# A minibinder against a thioredoxin domain-containing protein

The target is a thioredoxin domain-containing protein from Pseudomonadota.

Target sequence: MQVTPLSEFDFHPRLANNHGVSLVLFSAPGCGSCRVWLRLLEAFSSPLLQHCHVVDVQTATAVAREYDVFHLPSLFLFVNGKFHAPLHAEATPALLADAIREALAQPAHEEP

The binder has 67 residues and three helices, and starts as: NLEPLTEEEKEEYLERFKRLGASEKQLEQFKSGFSLALEVGKRNFDEKQARRYRKTLDGILDRLANR

Folding the sequences together gives this model.
């Protein structure tokens, strides 16, 4: 699916405008596992996921700090524009889909 | 739902970003984000999200001021 970059200037308004489930990947150019995740997400398609975004922590430092991003990759789900949960999954289509399904079955976590 | 920024506040942020040396790309990103925030603010921007938006913008100013 299309992975749309978010800057620290449009992060909050862009996510608030999203209907359905959004996955946000925090990434950096020197992060090999982040590149694996980006390729997975570009090929990924599921009725569970409507929006997919990437945030470069080297340029979007204010947002990275806001979400306590201390390791990469970091993944978060938003539902109807609201924070839902951090997502922990291995980088395969099946395990990602399972992790999204499990996260959506739980109440929203407190936003960091 | 809250209005995320007034037009006066937006102009103040824009001027502060300019004084602190934000690039043209960064200024365009801010203007685009603000326009979107106005469009969606009444429908899906709650008080917590409005505070986070302001906190993020203030954090950008702090970074620019301290570089």
């Amino acid at each position: 699916m299309q992975v749309t970059p978010l800057s620290e200037f449009d992060f909050h308004p862009r996510l608030a405008n999203n209907h359905g489930v959004s996955l946000v990947l925090f990434s950096a150019p020197g992060c090999g596992s982040c590149r694996v995740w980006l390729r997975l997400l570009e090929a990924f398609s599921s009725p569970l996921l409507q929006h997919c975004h990437v945030v470069d922590v080297q340029t979007a430092t204010a947002v990275a700090r806001e979400y306590d991003v201390f390791h990469l990759p970091s993944l978060f789900l938003f539902v109807n524009g609201k924070f839902h949960a951090p997502l922990h999954a291995e980088a395969t289509p099946a395990l990602l889909a399972d992790a999204i399904r499990e996260a959506l079955a739980q109440p929203a976590h407190e936003e960091p | 739902n809250l209005e995320p920024l007034t037009e006066e506040e937006k102009e103040e942020y824009l001027e502060r970003f300019k004084r602190l040396g934000a690039s043209e790309k960064q200024l365009e990103q801010f203007k685009s984000g603000f326009s979107l925030a106005l469009e969606v603010g009444k429908r899906n921007f709650d008080e917590k999200q409005a505070r986070r938006y302001r906190k993020t913008l203030d954090g950008i100013l702090d970074r620019l001021a301290n570089r």

The target's site runs from a loop bearing E8 and F9 along a helix bearing H12, P13, A16 and N17. It also takes in helical T61 to Y67, strand residue K82, and E111 and P112 at the C-terminus. All structures and binding effects here are computed, and none has been tested experimentally.

## Y53F+T56V

As a variant of the starting design, Y53F+T56V is predicted to be a stronger binder. In helix 3, F53 lies against target H12 and P13, as the tyrosine did. V56 gives up threonine's hydrogen bonds to target H12 and E66, stays against E8 and reaches V63, while binder L57 picks up target F9. Nonpolar packing seems to outweigh the lost bonds, though neither mutation is isolated. Both are carried forward.

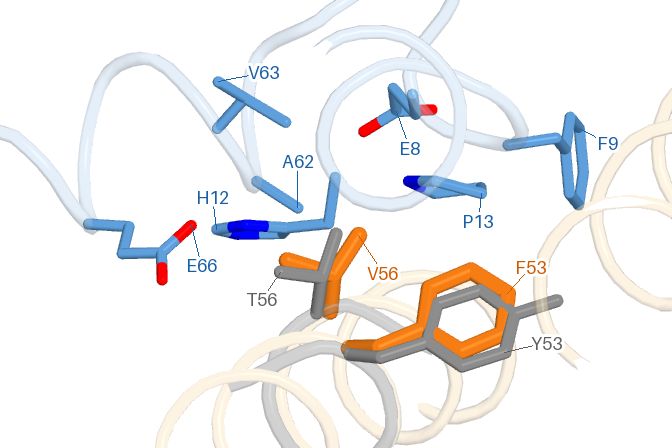
T56V and Y53F near target H12, P13 and V63, with old side chains gray, new ones orange and target residues blue. Dashes in these pictures mark polar contacts in a single prediction; the description keeps to bonds found in a majority of the models.

## L2N+G33A+E47P+Q49T

For L2N+G33A+E47P+Q49T, the computed result is tighter binding. G33 in helix 2 only grazed the target, whereas alanine's methyl rests on target F9 and D10. T49 surrenders hydrogen bonds to target G81 and K82, binder N44 loses its bonds to the target backbone, and positions 2 and 47 make no lasting contact. The methyl may help, but the contacts don't single out a cause. All four mutations join the best design so far.

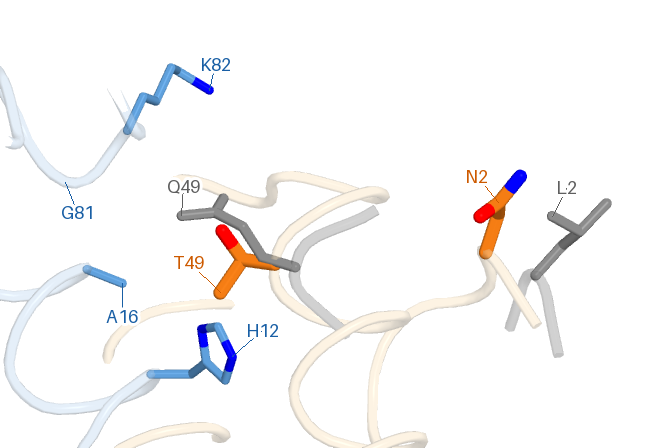
Q49T and L2N, with target H12, A16, G81 and K82.

## Q26N+I60K

Compared with the best design so far, Q26N+I60K shows essentially no change in predicted affinity. N26 in helix 2 still touches target F9. K60 in helix 3 holds F9 too, presumably through its aliphatic stem, but loses target E8 and forms no salt bridge with it. Neither mutation is kept.

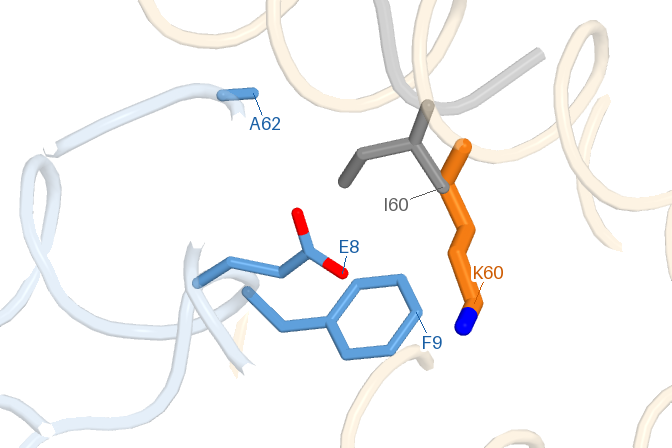
I60K beside target E8, F9 and A62.

## L36A+I60E

I read L36A+I60E as a large predicted loss for binding. L36 in helix 2 spans target P13, R14 and N17, while alanine hardly reaches P13. E60 puts a carboxylate beside target E8, and binder R63 loses its salt bridge to that residue. Lost packing and charge repulsion probably both contribute.

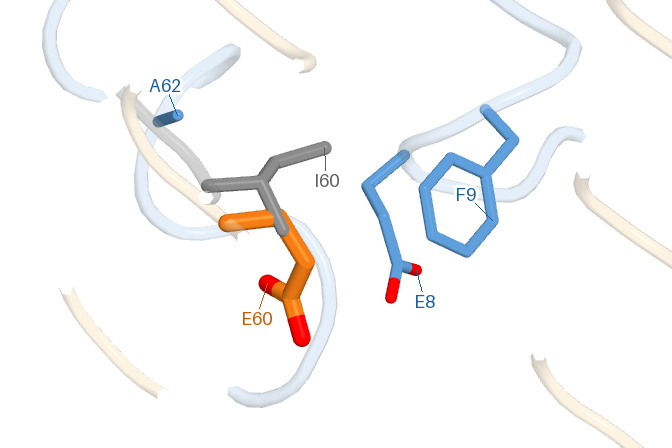
I60E beside target E8, F9 and A62.

## F30I+F53Y+V56R+R63N

F30I+F53Y+V56R+R63N is classed, by prediction, as sharply reducing affinity. No reliable complex emerges, so I can only reason from the old contacts. The mutant removes F30's ring from target F9, puts a long, charged side chain where valine met target V63, and drops R63's links to target E8 and T61. Any of these could matter.

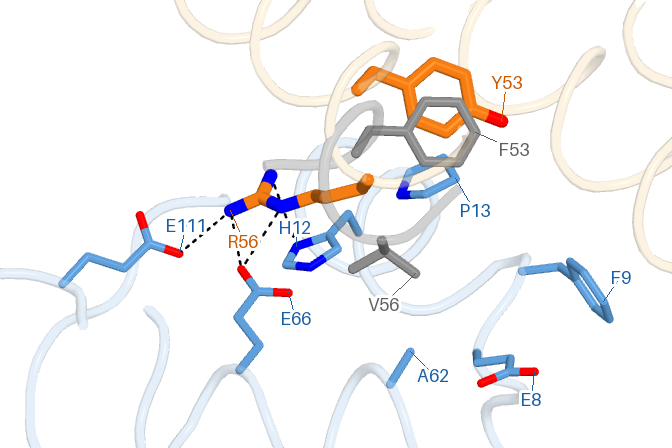
V56R and F53Y near target H12, P13 and E66.

## Q26E+Q29P+V40A+D46E

Against the best design so far, Q26E+Q29P+V40A+D46E is a much weaker binder in the model. E26 slips almost clear of target F9, and A40 keeps target A16 but loses N17. E46, in a binder loop, preserves the salt bridge to target K82. P29 still touches target F9, but proline lacks a backbone NH and may strain helix 2, compounding the thinner packing.

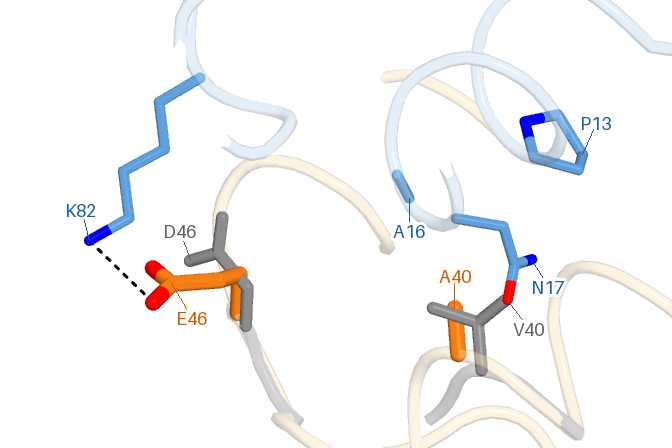
V40A and D46E with target A16, N17 and K82.

## A33G+F53Y

For A33G+F53Y, computed binding is about unaltered. Glycine gives up the packing on target F9 and D10, and binder L57 leaves F9, but Y53 packs there and hydrogen bonds to F9's backbone. These effects may cancel, or each may be small. The best design so far keeps A33 and F53.

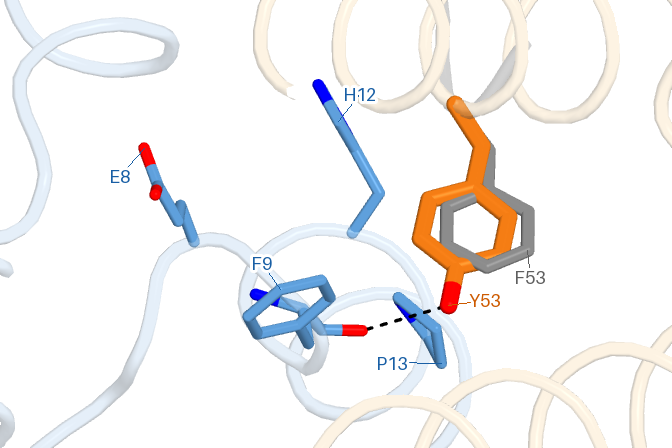
F53Y among target F9, H12 and P13.

## L5P+E8K+L38I+K48E

The binder carrying L5P+E8K+L38I+K48E shows no real change in predicted affinity. Binder positions 5, 8 and 38 have no persistent target contact before or after. K48 in helix 3 only brushed target E111, and E48 now sets a like charge nearby. That seems to cost little, perhaps because the pairing is peripheral. None is carried forward.

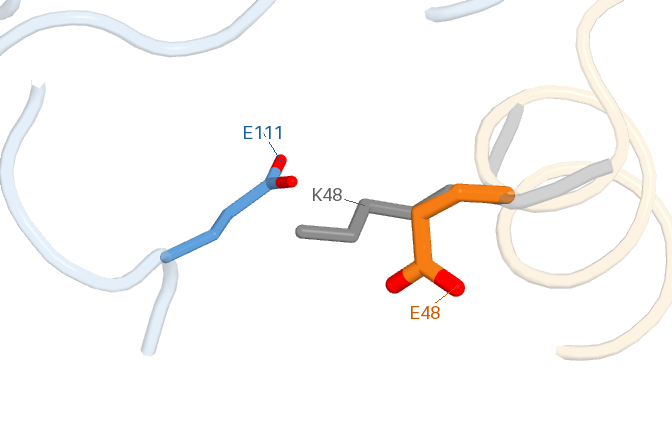
K48E near target E111.

## L36M+K48N+F53Y+I60M

To my eye, L36M+K48N+F53Y+I60M is a non-event for modelled binding. M36 covers target P13, R14 and N17 as leucine did, and M60 retains target E8 and F9, so a flexible hydrophobe seems adequate at both places. N48 hydrogen bonds to target E111 and Y53 to the F9 backbone, while binder L57 leaves F9. With no net benefit, the mutant is set aside.

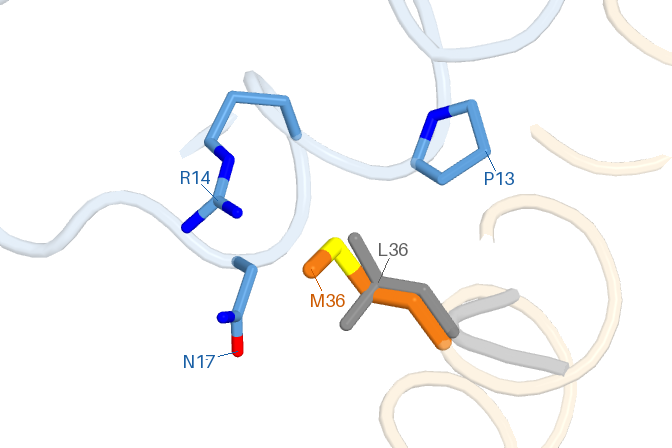
L36M against target P13, R14 and N17.

## F17H+L36R+A37R+R52E

The prediction puts F17H+L36R+A37R+R52E in the strongly affinity-reducing class, with no dependable pose. R52 in helix 3 formed salt bridges with target E66 and E111, which glutamate should repel. Arginines replace the nonpolar contacts to target P13, near positively charged R14, and helix 1 offers target F9 a more polar ring. The blame can't be apportioned.

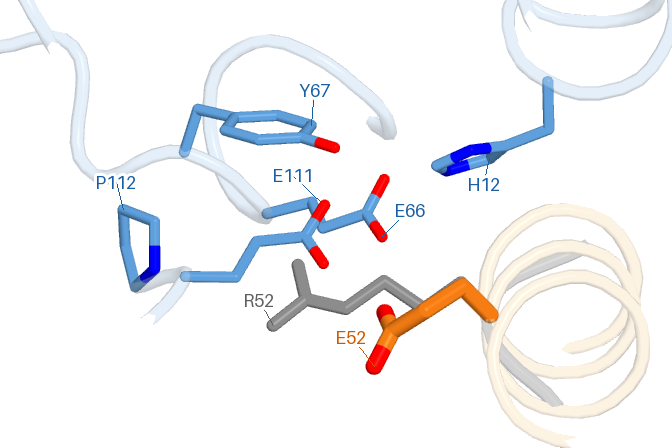
R52E laid onto the earlier design's pose, near target H12, E66 and E111.

## A33F+R43K+I60T+R63A

As a variant of the best design so far, A33F+R43K+I60T+R63A is expected to bind more weakly. F33 reaches target R14, but binder L36 loses that contact. T60 keeps target E8 and F9. K43 drops arginine's hydrogen bond to target N17, A63 loses the polar links to target E8 and T61, and binder D46's salt bridge to target K82 also goes. The ring apparently can't make up for those losses.

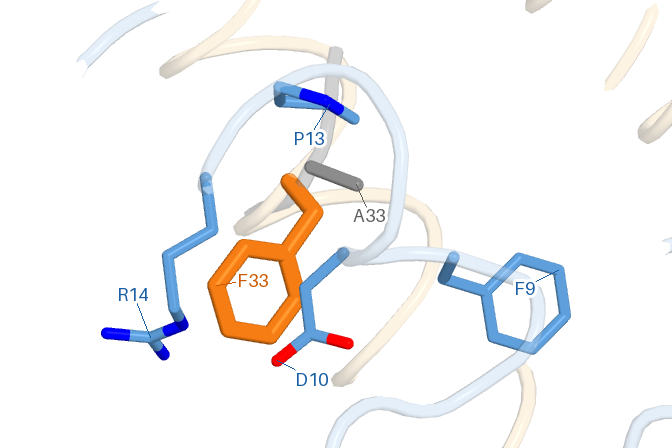
A33F among target F9, D10, P13 and R14.

## Q29R+V56I

The computation for Q29R+V56I gives much the same binding. R29 lies on target F9 as glutamine did. I56 keeps target V63 and adds E8 and A62, so there seems to be room for another carbon but little reward. Q29 and V56 stay.

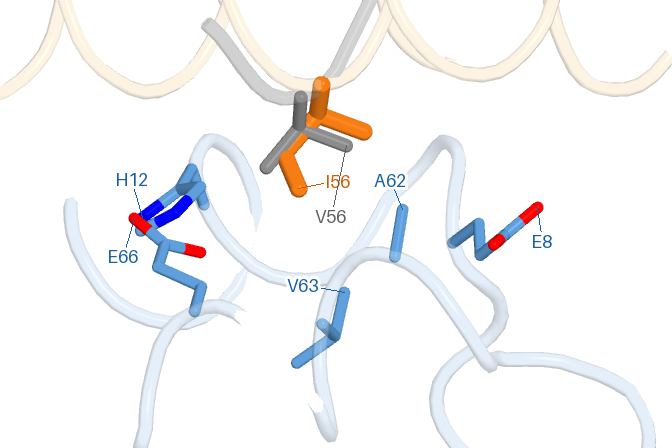
V56I near target E8, A62 and V63.

## Q26W+A37R+V40F+I60N

Relative to the best design so far, Q26W+A37R+V40F+I60N shows a steep loss of predicted affinity and no convincing binding mode. A37 sat against target P13, and V40 against A16 and N17. Larger side chains there could hold helix 2 off the target. W26 and N60 also alter the size and polarity of the binder surface around target F9.

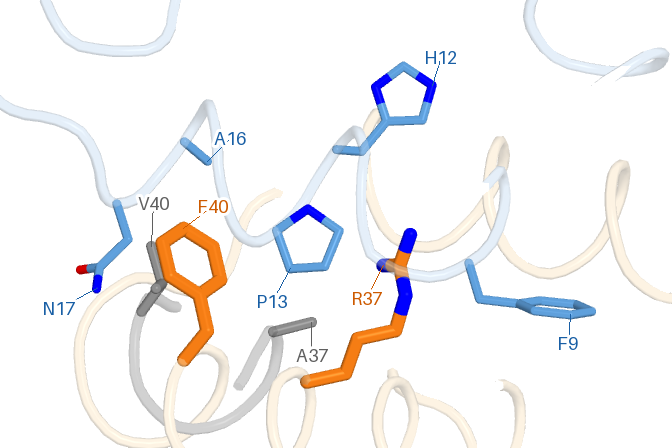
V40F and A37R with target P13, A16 and N17.

## F17L+Q26L+A33L+R52L

I take F17L+Q26L+A33L+R52L as a major loss for predicted binding, and the model cannot place it with confidence. Positions 17, 26 and 33 all bordered target F9, where leucine may fit poorly despite being nonpolar. L52 cannot replace arginine's salt bridges to target E66 and E111 or its hydrogen bond to the P112 backbone.

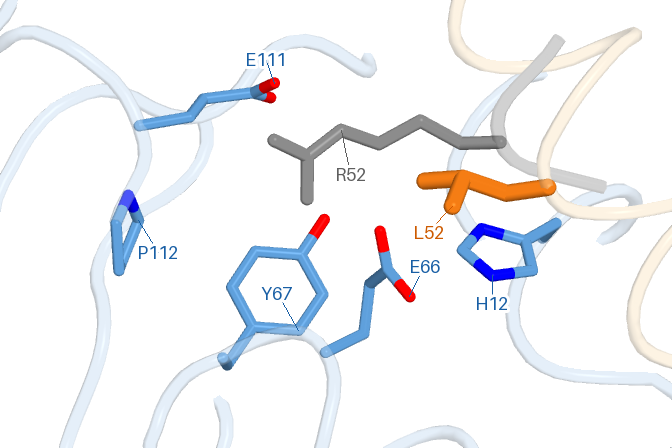
R52L near target E66, E111 and P112.

## F30W+A33I

F30W+A33I is predicted to fall among the strongly affinity-reducing mutants. Both new side chains touch target F9, and I33 adds P13 while keeping D10. Yet binder F17, Q26 and Q29 all lose F9, and new hydrogen bonds from the binder's N44 and F45 don't compensate. I suspect the added bulk pries open the cluster around that ring.

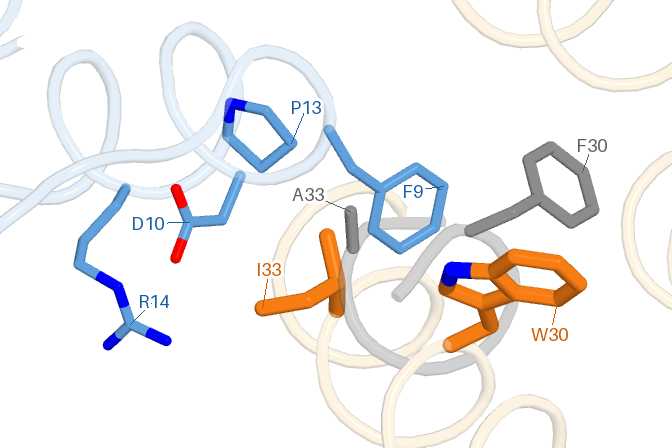
A33I and F30W around target F9, D10 and P13.

## K25E+A33G+T49V+F53Y

Next to the best design so far, K25E+A33G+T49V+F53Y is modelled as about equally effective. Position 25 stays clear of the target, and V49 settles against target A16, which threonine only skimmed. G33 again loosens contact with target F9 and D10, while Y53 bonds to the F9 backbone. The extra packing brings no evident gain, and nothing is kept.

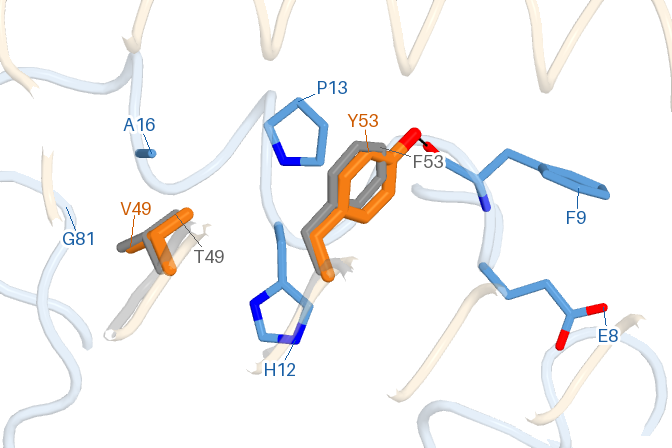
F53Y and T49V with target F9, H12, P13 and A16.

## What this target wants

The best design overall is L2N+G33A+E47P+Q49T+Y53F+T56V. It is predicted to bind far better than the start, with a confidently modelled interface.

Final sequence: NNEPLTEEEKEEYLERFKRLGASEKQLEQFKSAFSLALEVGKRNFDPKTARRFRKVLDGILDRLANR

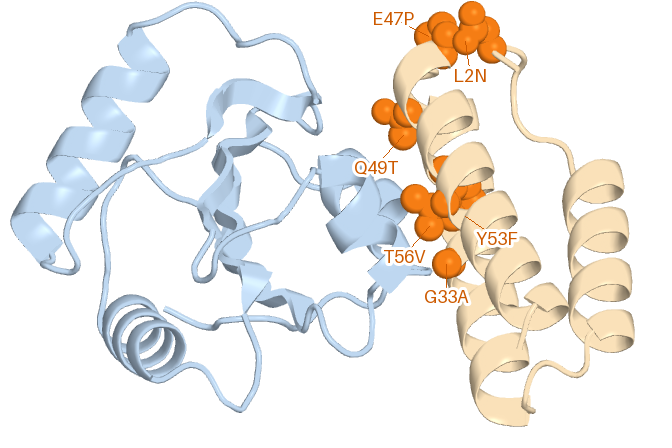
The final complex, with the target pale blue, the binder pale orange and side chains that differ from the start as orange spheres.

Since every mutant combines mutations, individual preferences are inferences. The predictions favor a close, largely nonpolar cradle for target F9, made by binder F17, F30, A33, L57 and I60 and edged by Q26 and Q29. Position 33 does best small, while 60 tolerates methionine or lysine. Along the target's P13 helix, they favor leucine or methionine at 36, alanine at 37, valine at 40, and phenylalanine or tyrosine at 53. Valine or isoleucine at 56 suits target V63.

Around that core, the favored designs keep binder R52 with target E66 and E111, R63 with E8, R43 with N17, and an acid at 46 with K82. The predictions argue against extra bulk at 30, 33, 37 and 40, trimming 36 or 40, proline at 29, an acid at 60, and giving up those arginines.